# An antibody Fv against PilT, swap by swap

The binder covered a patch of the twitching motility protein PilT from Eubacteriales where a helix, bearing both charged and hydrophobic side chains, lay beside several strands. Every structure and binding effect described here came from a model that predicts complexes and assesses their interfaces, not from measurement.

Target sequence: MLDYISGQKGTGKTRILTETAVYTAEQSKGNIVFVEYGSKLSKFLPFSVRHINLDDYGISSAKQLYGFFAGLCAANYDLTDIFIDTTNCKGFCENSNIDDFIDILKNLSDSVGVDIHLALSDEYSEEISYTDVA

Starting binder: VH: QVQLVQSGAEVKKPGASVKVSCKGSGYTITDYYHHWVRQAPGQRLEWIGEISRYYGSTYYNQKFKGRVTLTVDISASTAYMELSSLRSEDTAVYYCARNNGRIRIGSGMGVWGQGTLVTVSS VL: DVVMTQSPLSLPVTPGEPASISCRSSQSLFVFRKSNLLNWYLQKPGQSPQLLIYGASNRASGVPDRFSGSGSGTDFTLKISRVEAEDVGVYYCMQDVLEPGTFGQGTKVEIK

The predicted pose of the binder on its target:
């Protein structure tokens, strides 16, 4: 399953995503991965949540991210959840259509059976909105 | 065994500040989130904010941003809430509370202090 | 802010009878496939609030099994299978997932 939260900067999206990852790790028997650009959020994550800084792997497009996650899932079938903070994504991967990005991740999630959870910016939304892309 | 004990009632004039203490015992204060919640006479409970020394983070209800400061003194095992620029509308009982578990979400506020009445009289 | 709406606001009960309190949120609390993260508190007369239910359905330590919570998404229910005299007070639902944390109006349960 793919789901996401969206809203303006400063609405608490990153906090909700980070804390939900920690909660999931405490309740889940599977492996949990938290993904960002940079290492700003690593200090908020316990050792039981695998932190990945996409800058270490040169990921700068949605297509590269898809390939990276497909590889991660193929190498680790105990992986159950991927949490992705896109706050520092490079212009939402070069201002690509966010709907296409969501569709690509939805297809990956359906194909490999891993749940993908996103935090997305929406400059027009003053409140956090939650969407489950069933 | 786990207990939160708050400082005594306070009477303040508008424009002043108040600092309420919340001493925790029976646990390590840095292992848990601590919340502050208030209740004006006849009103519902209102969340003010929270602090976690484990993660080094504070979070405030935007209604109080700029007027409230949350801190923890580890050596004294005491959390503090300071509210500045007091108004008559700030008259309430102020509670501190600790999360039921170490994780904030999904655990609730399991341990509560006795409450501190703050009266702001013009 | 997420608005939490309780019904009824006043609930007179006879001891031994069941009681049910409804709580509705203005937004779904089923965030990131997590269990509905709604908490229930009881504030007895002259006391601090106490946690009854966390995560919609989990009883806090020391809470009698006559209390049960259920619901998902936006609609949640607290049930007391047989009300006792010690159960009087104001019941609050609360969400702390979407900032800021918010409480319902409260439901005053009293013996009639």
């Amino acid at each position: 399953m793919l789901d996401y939260i969206s809203g303006q900067k400063g609405t608490g999206k990153t906090r909700i995503l980070t804390e939900t990852a920690v909660y999931t790790a405490e309740q889940s028997k599977g492996n949990i991965v938290f993904v960002e650009y940079g290492s700003k959020l690593s200090k908020f994550l316990p050792f039981s949540v695998r932190h990945i800084n996409l800058d270490d792997y040169g990921i700068s497009s949605a297509k590269q991210l898809y390939g990276f996650f497909a590889g991660l899932c193929a190498a680790n079938y105990d992986l159950t959840d991927i949490f992705i903070d896109t706050t520092n994504c490079k212009g939402f991967c070069e201002n690509s259509n966010i709907d296409d990005f969501i569709d690509i991740l939805k297809n990956l999630s359906d194909s490999v059976g891993v749940d993908i959870h996103l935090a997305l910016s929406d400059e027009y939304s003053e409140e956090i909105s939650y969407t489950d892309v069933a | 065994q786990v207990q939160l004990v708050q400082s005594g009632a306070e009477v303040k004039k508008p424009g002043a500040s108040v600092k309420v203490s919340c001493k925790g015992s029976g646990y390590t204060i840095t292992d848990y989130y601590h919340h502050w919640v208030r209740q004006a006479p006849g009103q519902r409970l209102e969340w003010i904010g929270e602090i976690s020394r484990y993660y080094g983070s504070t979070y405030y209800n935007q209604k109080f941003k700029g007027r409230v400061t949350l801190t923890v003194d580890i050596s004294a095992s005491t959390a503090y809430m300071e509210l500045s620029s007091l108004r008559s509308e700030d008259t309430a009982v102020y509670y501190c509370a600790r999360n039921n578990g170490r994780i904030r979400i999904g655990s609730g506020m399991g341990v509560w202090g006795q409450g501190t009445l703050v009266t702001v009289s013009s | 802010d997420v608005v939490m709406t309780q019904s009824p606001l006043s609930l007179p009960v006879t001891p031994g009878e069941p009681a049910s309190i409804s709580c509705r949120s203005s937004q779904s609390l089923f965030v990131f496939r997590k269990s509905n993260l709604l908490n229930w508190y009881l504030q007895k007369p002259g006391q601090s609030p106490q946690l009854l239910i966390y995560g919609a359905s989990n009883r806090a330590s020391g809470v009698p099994d006559r209390f049960s919570g259920s619901g998902s998404g936006t609609d949640f229910t607290l049930k007391i299978s047989r009300v006792e005299a010690e159960d009087v007070g104001v019941y609050y639902c609360m969400q702390d997932v979407l900032e800021p944390g918010t409480f319902g109006q409260g439901t005053k349960v009293e013996i009639k």

Binder residues are marked HC (heavy chain) or LC (light chain), and unmarked residues belong to the target. Numbering is sequential along each chain, not by an antibody scheme. Each mutant was made from and compared with the baseline, the best design up to that point.

## 1. LC positions 32 and 98

This mutant combined F to N at LC position 32 with L to R at LC position 98. The phenylalanine had lain against D3, Y4, I5, L17, T20, H117 and L118, while the leucine grazed I16 and I128. Predicted affinity was far lower, and no reliable pose emerged. A small amide probably could not replace the ring between helix and strands.

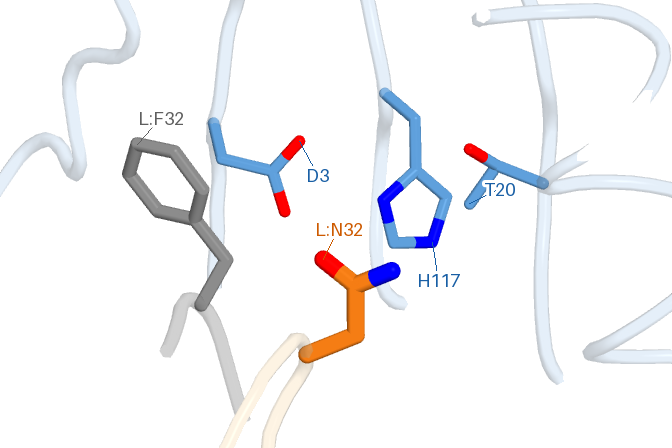
LC F32N near target D3, T20 and H117, with the old binder overlaid on the new pose (old side chain gray, new orange, target blue). In every panel, a dashed line is a polar contact in that particular model; a bond that most other predictions lack is treated as absent in the text.

## 2. HC position 103 and LC position 32

The swaps were I to M at HC position 103, which had touched V22, Y23 and E26, and F to D at LC position 32, in the pocket between helix and strands. The modelled interface deteriorated sharply, leaving the binder's placement uncertain. Burying a carboxylate beside D3 was plausibly costly.

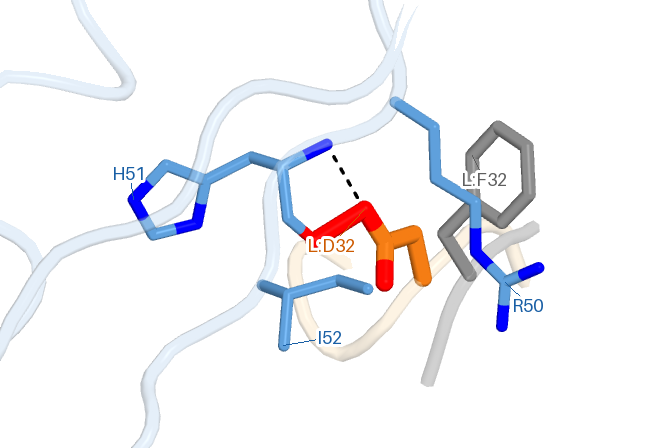
LC F32D with target R50, H51 and I52, the old binder overlaid on the new pose.

## 3. HC position 105 and LC position 34

I to L at HC position 105 accompanied K to R at LC position 34. The isoleucine had contacted E19, T20 and Y23. The lysine had lain along T20 and Y23, hydrogen-bonded to T24 and formed a salt bridge with D81.

The modelled interface improved, and this mutant became the baseline. Leucine kept only E19 and arginine only Y23, so local contacts did not explain the gain. It may have arisen elsewhere, as LC Q27 reached E127, LC V31 reached I16 and LC F32 reached Y130.

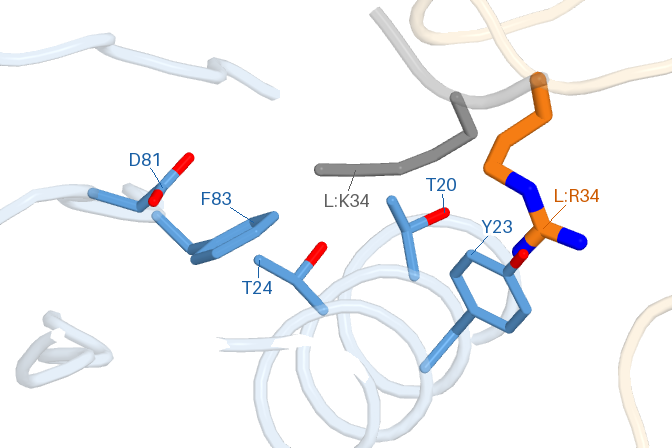
LC K34R beside target T20, Y23, T24 and D81.

## 4. LC positions 32 and 98

F to I at LC position 32, whose pocket now included Y130, came with L to R at LC position 98, which had rested on I128. The pair was predicted to diminish binding greatly. No dependable pose remained, suggesting that hydrophobicity alone could not satisfy the pocket, though the arginine may have shared the blame.

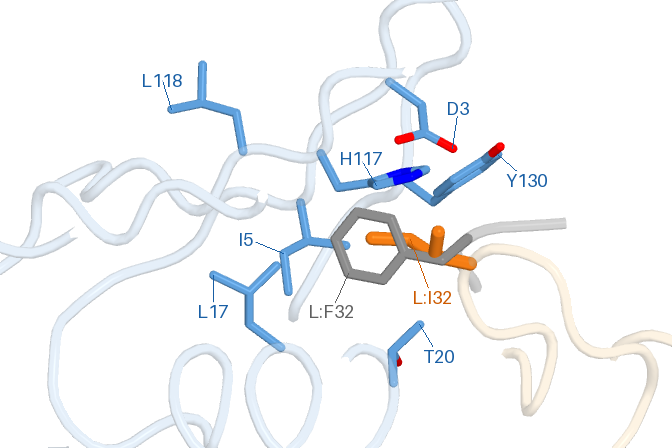
LC F32I among target I5, L17, H117 and Y130.

## 5. HC position 104 and LC position 34

This mutant carried R to K at both HC position 104 and LC position 34. The HC arginine had formed a salt bridge with E19 near the like-charged R15, and the LC arginine had touched Y23.

Predicted affinity was higher, so both lysines entered the baseline. HC K104, still near R15, made a backbone hydrogen bond with E19, and HC Y55 gained a hydrogen bond to that glutamate. LC K34 recovered T20, T24 and the D81 salt bridge. The slimmer side chain may have fitted better at either site.

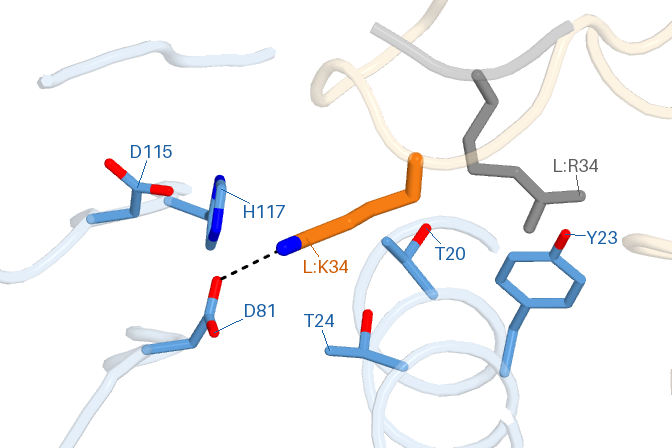
LC R34K beside target T20, Y23, T24 and D81.

## 6. HC position 102 and LC position 32

R to L at HC position 102, which had only brushed E19, joined F to W at LC position 32, which had filled its pocket and made a backbone hydrogen bond with Y130. These swaps were expected to hurt badly. The binder could not be placed confidently, perhaps because tryptophan was too bulky.

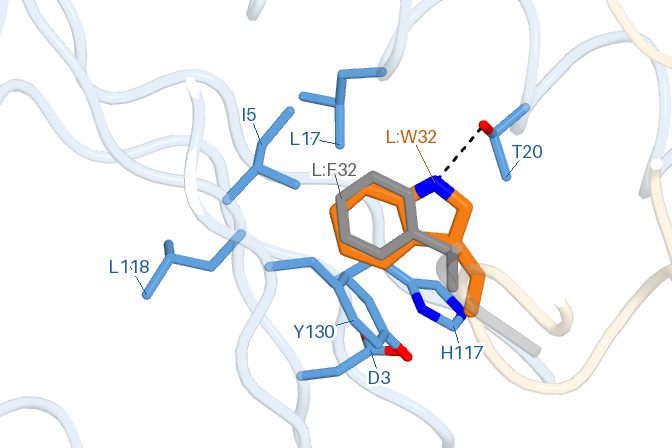
LC F32W among target I5, L17, H117 and Y130.

## 7. LC positions 32 and 34

F to M at LC position 32 replaced the pocket ring, and K to R at LC position 34 replaced the partner of D81. Predicted affinity was much lower. Methionine retained most pocket contacts but lost Y4 and the Y130 hydrogen bond, while arginine lost D81 and approached the positive K29. Since an earlier baseline had accommodated this arginine, the missing ring seemed the likelier cause.

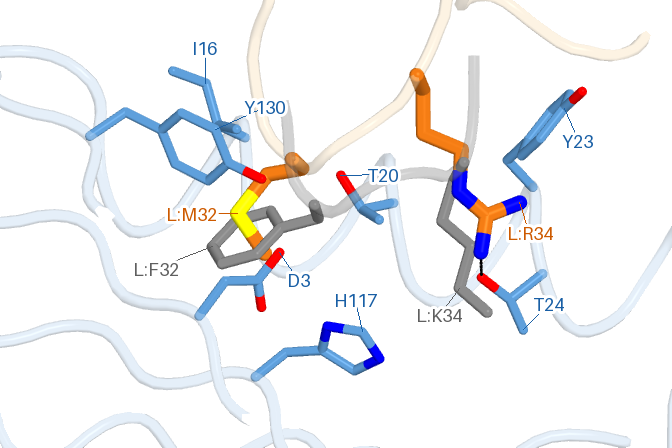
LC F32M and LC K34R with target D3, T20, Y23 and Y130.

## 8. HC position 103 and LC position 32

I to F at HC position 103, previously against E19, V22 and Y23, was paired with F to M at LC position 32 in the pocket. The modelled interface deteriorated severely, with no trustworthy pose. Flexible methionine again looked a poor substitute for a flat ring, although the added HC bulk could have contributed.

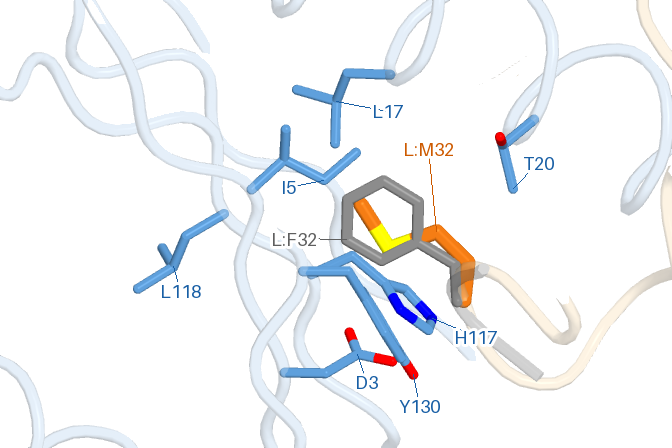
LC F32M among target I5, L17, H117 and Y130.

## 9. HC position 103 and LC position 33

The swaps were I to T at HC position 103 and R to S at LC position 33. Isoleucine had covered E19, V22 and Y23, while arginine had touched M1 and formed a salt bridge with D132. Together they were predicted to diminish binding. Threonine held only E19, and serine merely skimmed M1, D3 and Y130. Lost hydrophobic cover and lost charge pairing probably both mattered.

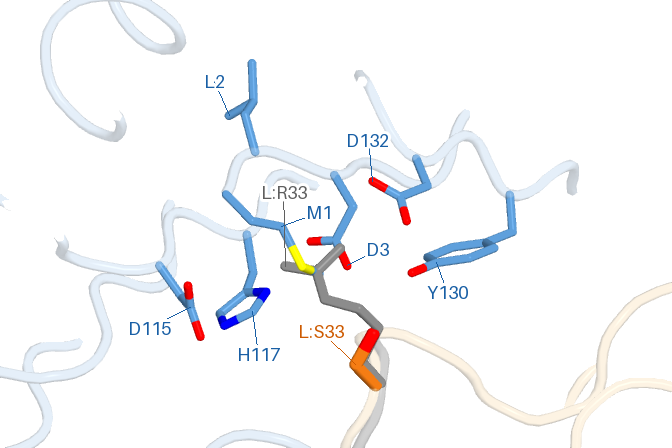
LC R33S near target M1, D3, Y130 and D132.

## 10. LC positions 33 and 35

R to G at LC position 33, the partner of M1 and D132, came with S to E at LC position 35, which had sat against Y23. Predicted affinity was far lower. Glycine gave up the salt bridge, and glutamate found no lasting contact. A longer, charged side chain may have been unwelcome beside Y23.

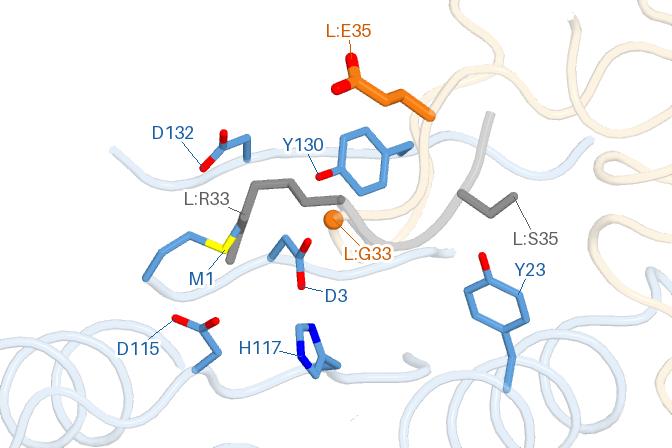
LC R33G and LC S35E with target M1, Y23 and D132.

## 11. HC position 104 and LC position 32

K to R at HC position 104, which had bonded with E19, accompanied F to S at LC position 32 in the pocket. The combination was expected to hurt severely and yielded no reliable pose. Earlier baselines had docked with that arginine, which pointed toward serine leaving the pocket unfilled.

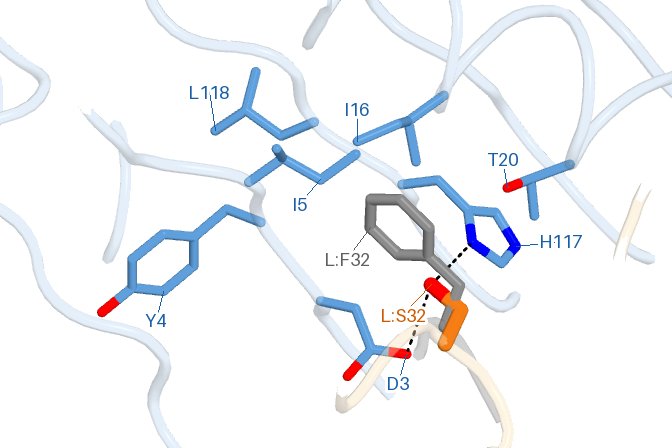
LC F32S among target D3, Y4, I5 and H117.

## 12. HC position 50 and LC position 99

This mutant introduced E to Y at both HC position 50 and LC position 99. The HC glutamate had lightly touched R15, and the LC glutamate had formed a salt bridge with it. The modelled interface deteriorated greatly. LC Y99 still leaned on R15, HC Y50 made only glancing contact, and HC Y33 lost E19. Neutral rings presumably could not offset the charge of R15.

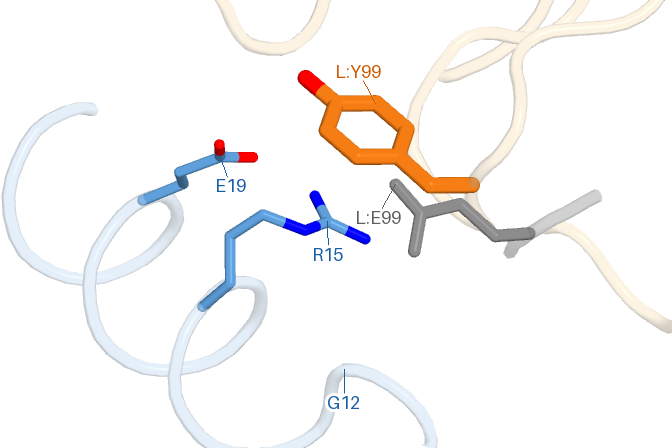
LC E99Y near target G12, R15 and E19.

## 13. HC position 33 and LC position 97

Y to L at HC position 33 was combined with V to I at LC position 97. The tyrosine had hydrogen-bonded to E19, and the valine had touched I16. Predicted affinity was much lower. Isoleucine kept I16, but leucine made no consistent contact, so losing the tyrosine's reach and hydroxyl was the likelier cause.

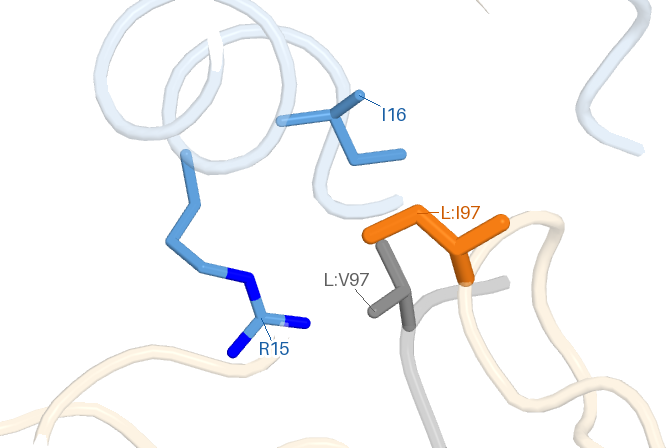
LC V97I beside target R15 and I16.

## 14. HC position 59 and LC position 98

Y to L at HC position 59, which had grazed G10, joined L to D at LC position 98, which had brushed I16 and I128. They were predicted to diminish binding sharply, and the pose became uncertain. Such light contacts did not explain the loss, though a charge near two isoleucines may have been unfavorable.

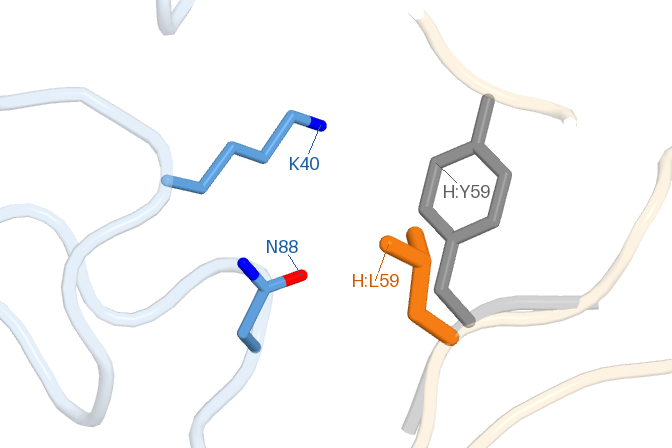
HC Y59L with target K40 and N88, the old binder overlaid on the new pose.

## 15. HC position 105 and LC position 35

L to V at HC position 105 came with S to A at LC position 35. By now the leucine lay against E19, T20 and Y23, and the serine against Y23.

The pair was predicted to boost binding and was carried into the baseline. Both new residues touched Y23, the valine gained a backbone hydrogen bond with E19, and LC F32 regained L118. Compact, nonpolar side chains may have let the loops settle closer, but neither swap was tested alone.

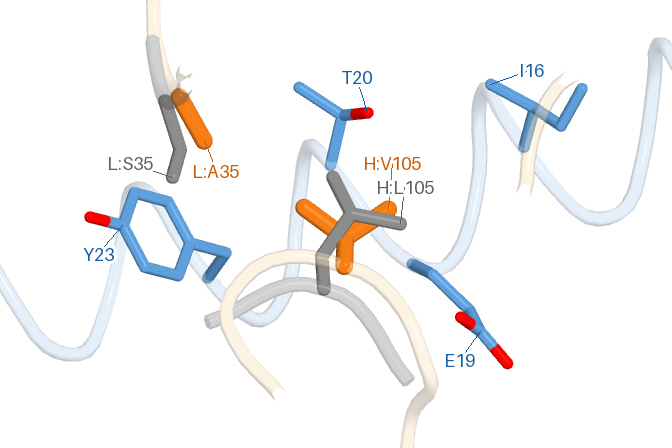
HC L105V and LC S35A with target I16, E19, T20 and Y23.

## 16. HC position 106 and LC position 34

G to F at HC position 106, which had scarcely reached Y23, accompanied K to S at LC position 34, which had engaged T20, Y23, T24 and D81. Predicted affinity was essentially unchanged, and the baseline stood. Serine had no stable contact, while the new ring covered T20 and Y23, possibly compensating for the lysine.

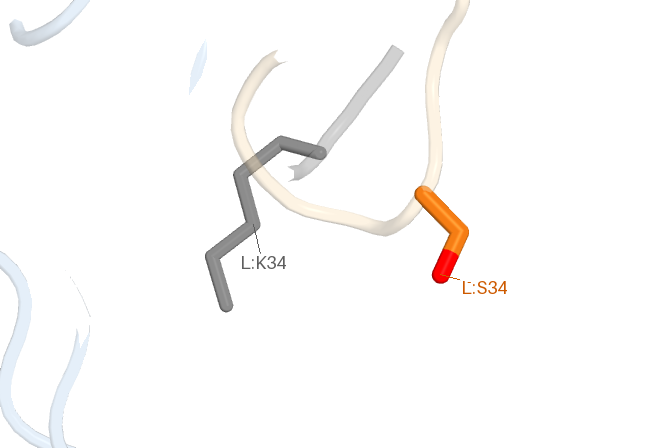
LC K34S with the old binder overlaid on the new pose and no target residue near enough to draw.

## What the predictions favored

Mutant 15 was the best design, with a confidently modelled interface and far higher predicted affinity than the start. Its net swaps were R to K at HC position 104, I to V at HC position 105 and S to A at LC position 35.

Final binder: VH: QVQLVQSGAEVKKPGASVKVSCKGSGYTITDYYHHWVRQAPGQRLEWIGEISRYYGSTYYNQKFKGRVTLTVDISASTAYMELSSLRSEDTAVYYCARNNGRIKVGSGMGVWGQGTLVTVSS VL: DVVMTQSPLSLPVTPGEPASISCRSSQSLFVFRKANLLNWYLQKPGQSPQLLIYGASNRASGVPDRFSGSGSGTDFTLKISRVEAEDVGVYYCMQDVLEPGTFGQGTKVEIK

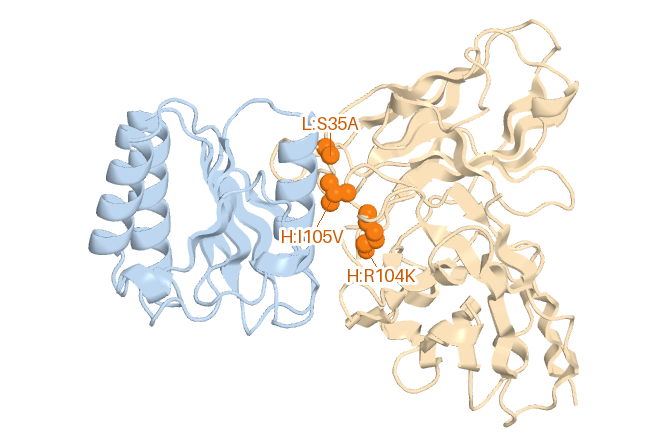
The final complex, with the target pale blue, the binder pale orange and side chains differing from the start as orange spheres.

Above all, the predictions favored phenylalanine at LC position 32, between the target's helix and strands. Every mutant replacing it fared far worse, whether the substitute was polar, charged, aliphatic or larger, although each carried a second swap.

Around that anchor, they favored matched polar partners: LC E99 for R15, HC Y33 for E19 and LC R33 for D132. Lysine suited HC position 104 and LC position 34, though the D81 salt bridge appeared replaceable. Near Y23, the preferred combination was isoleucine at HC position 103, valine at HC position 105 and alanine at LC position 35. The changes to avoid were replacing the anchor, removing the partners of R15, E19 or D132 and, more tentatively, placing charge at LC positions 35 or 98.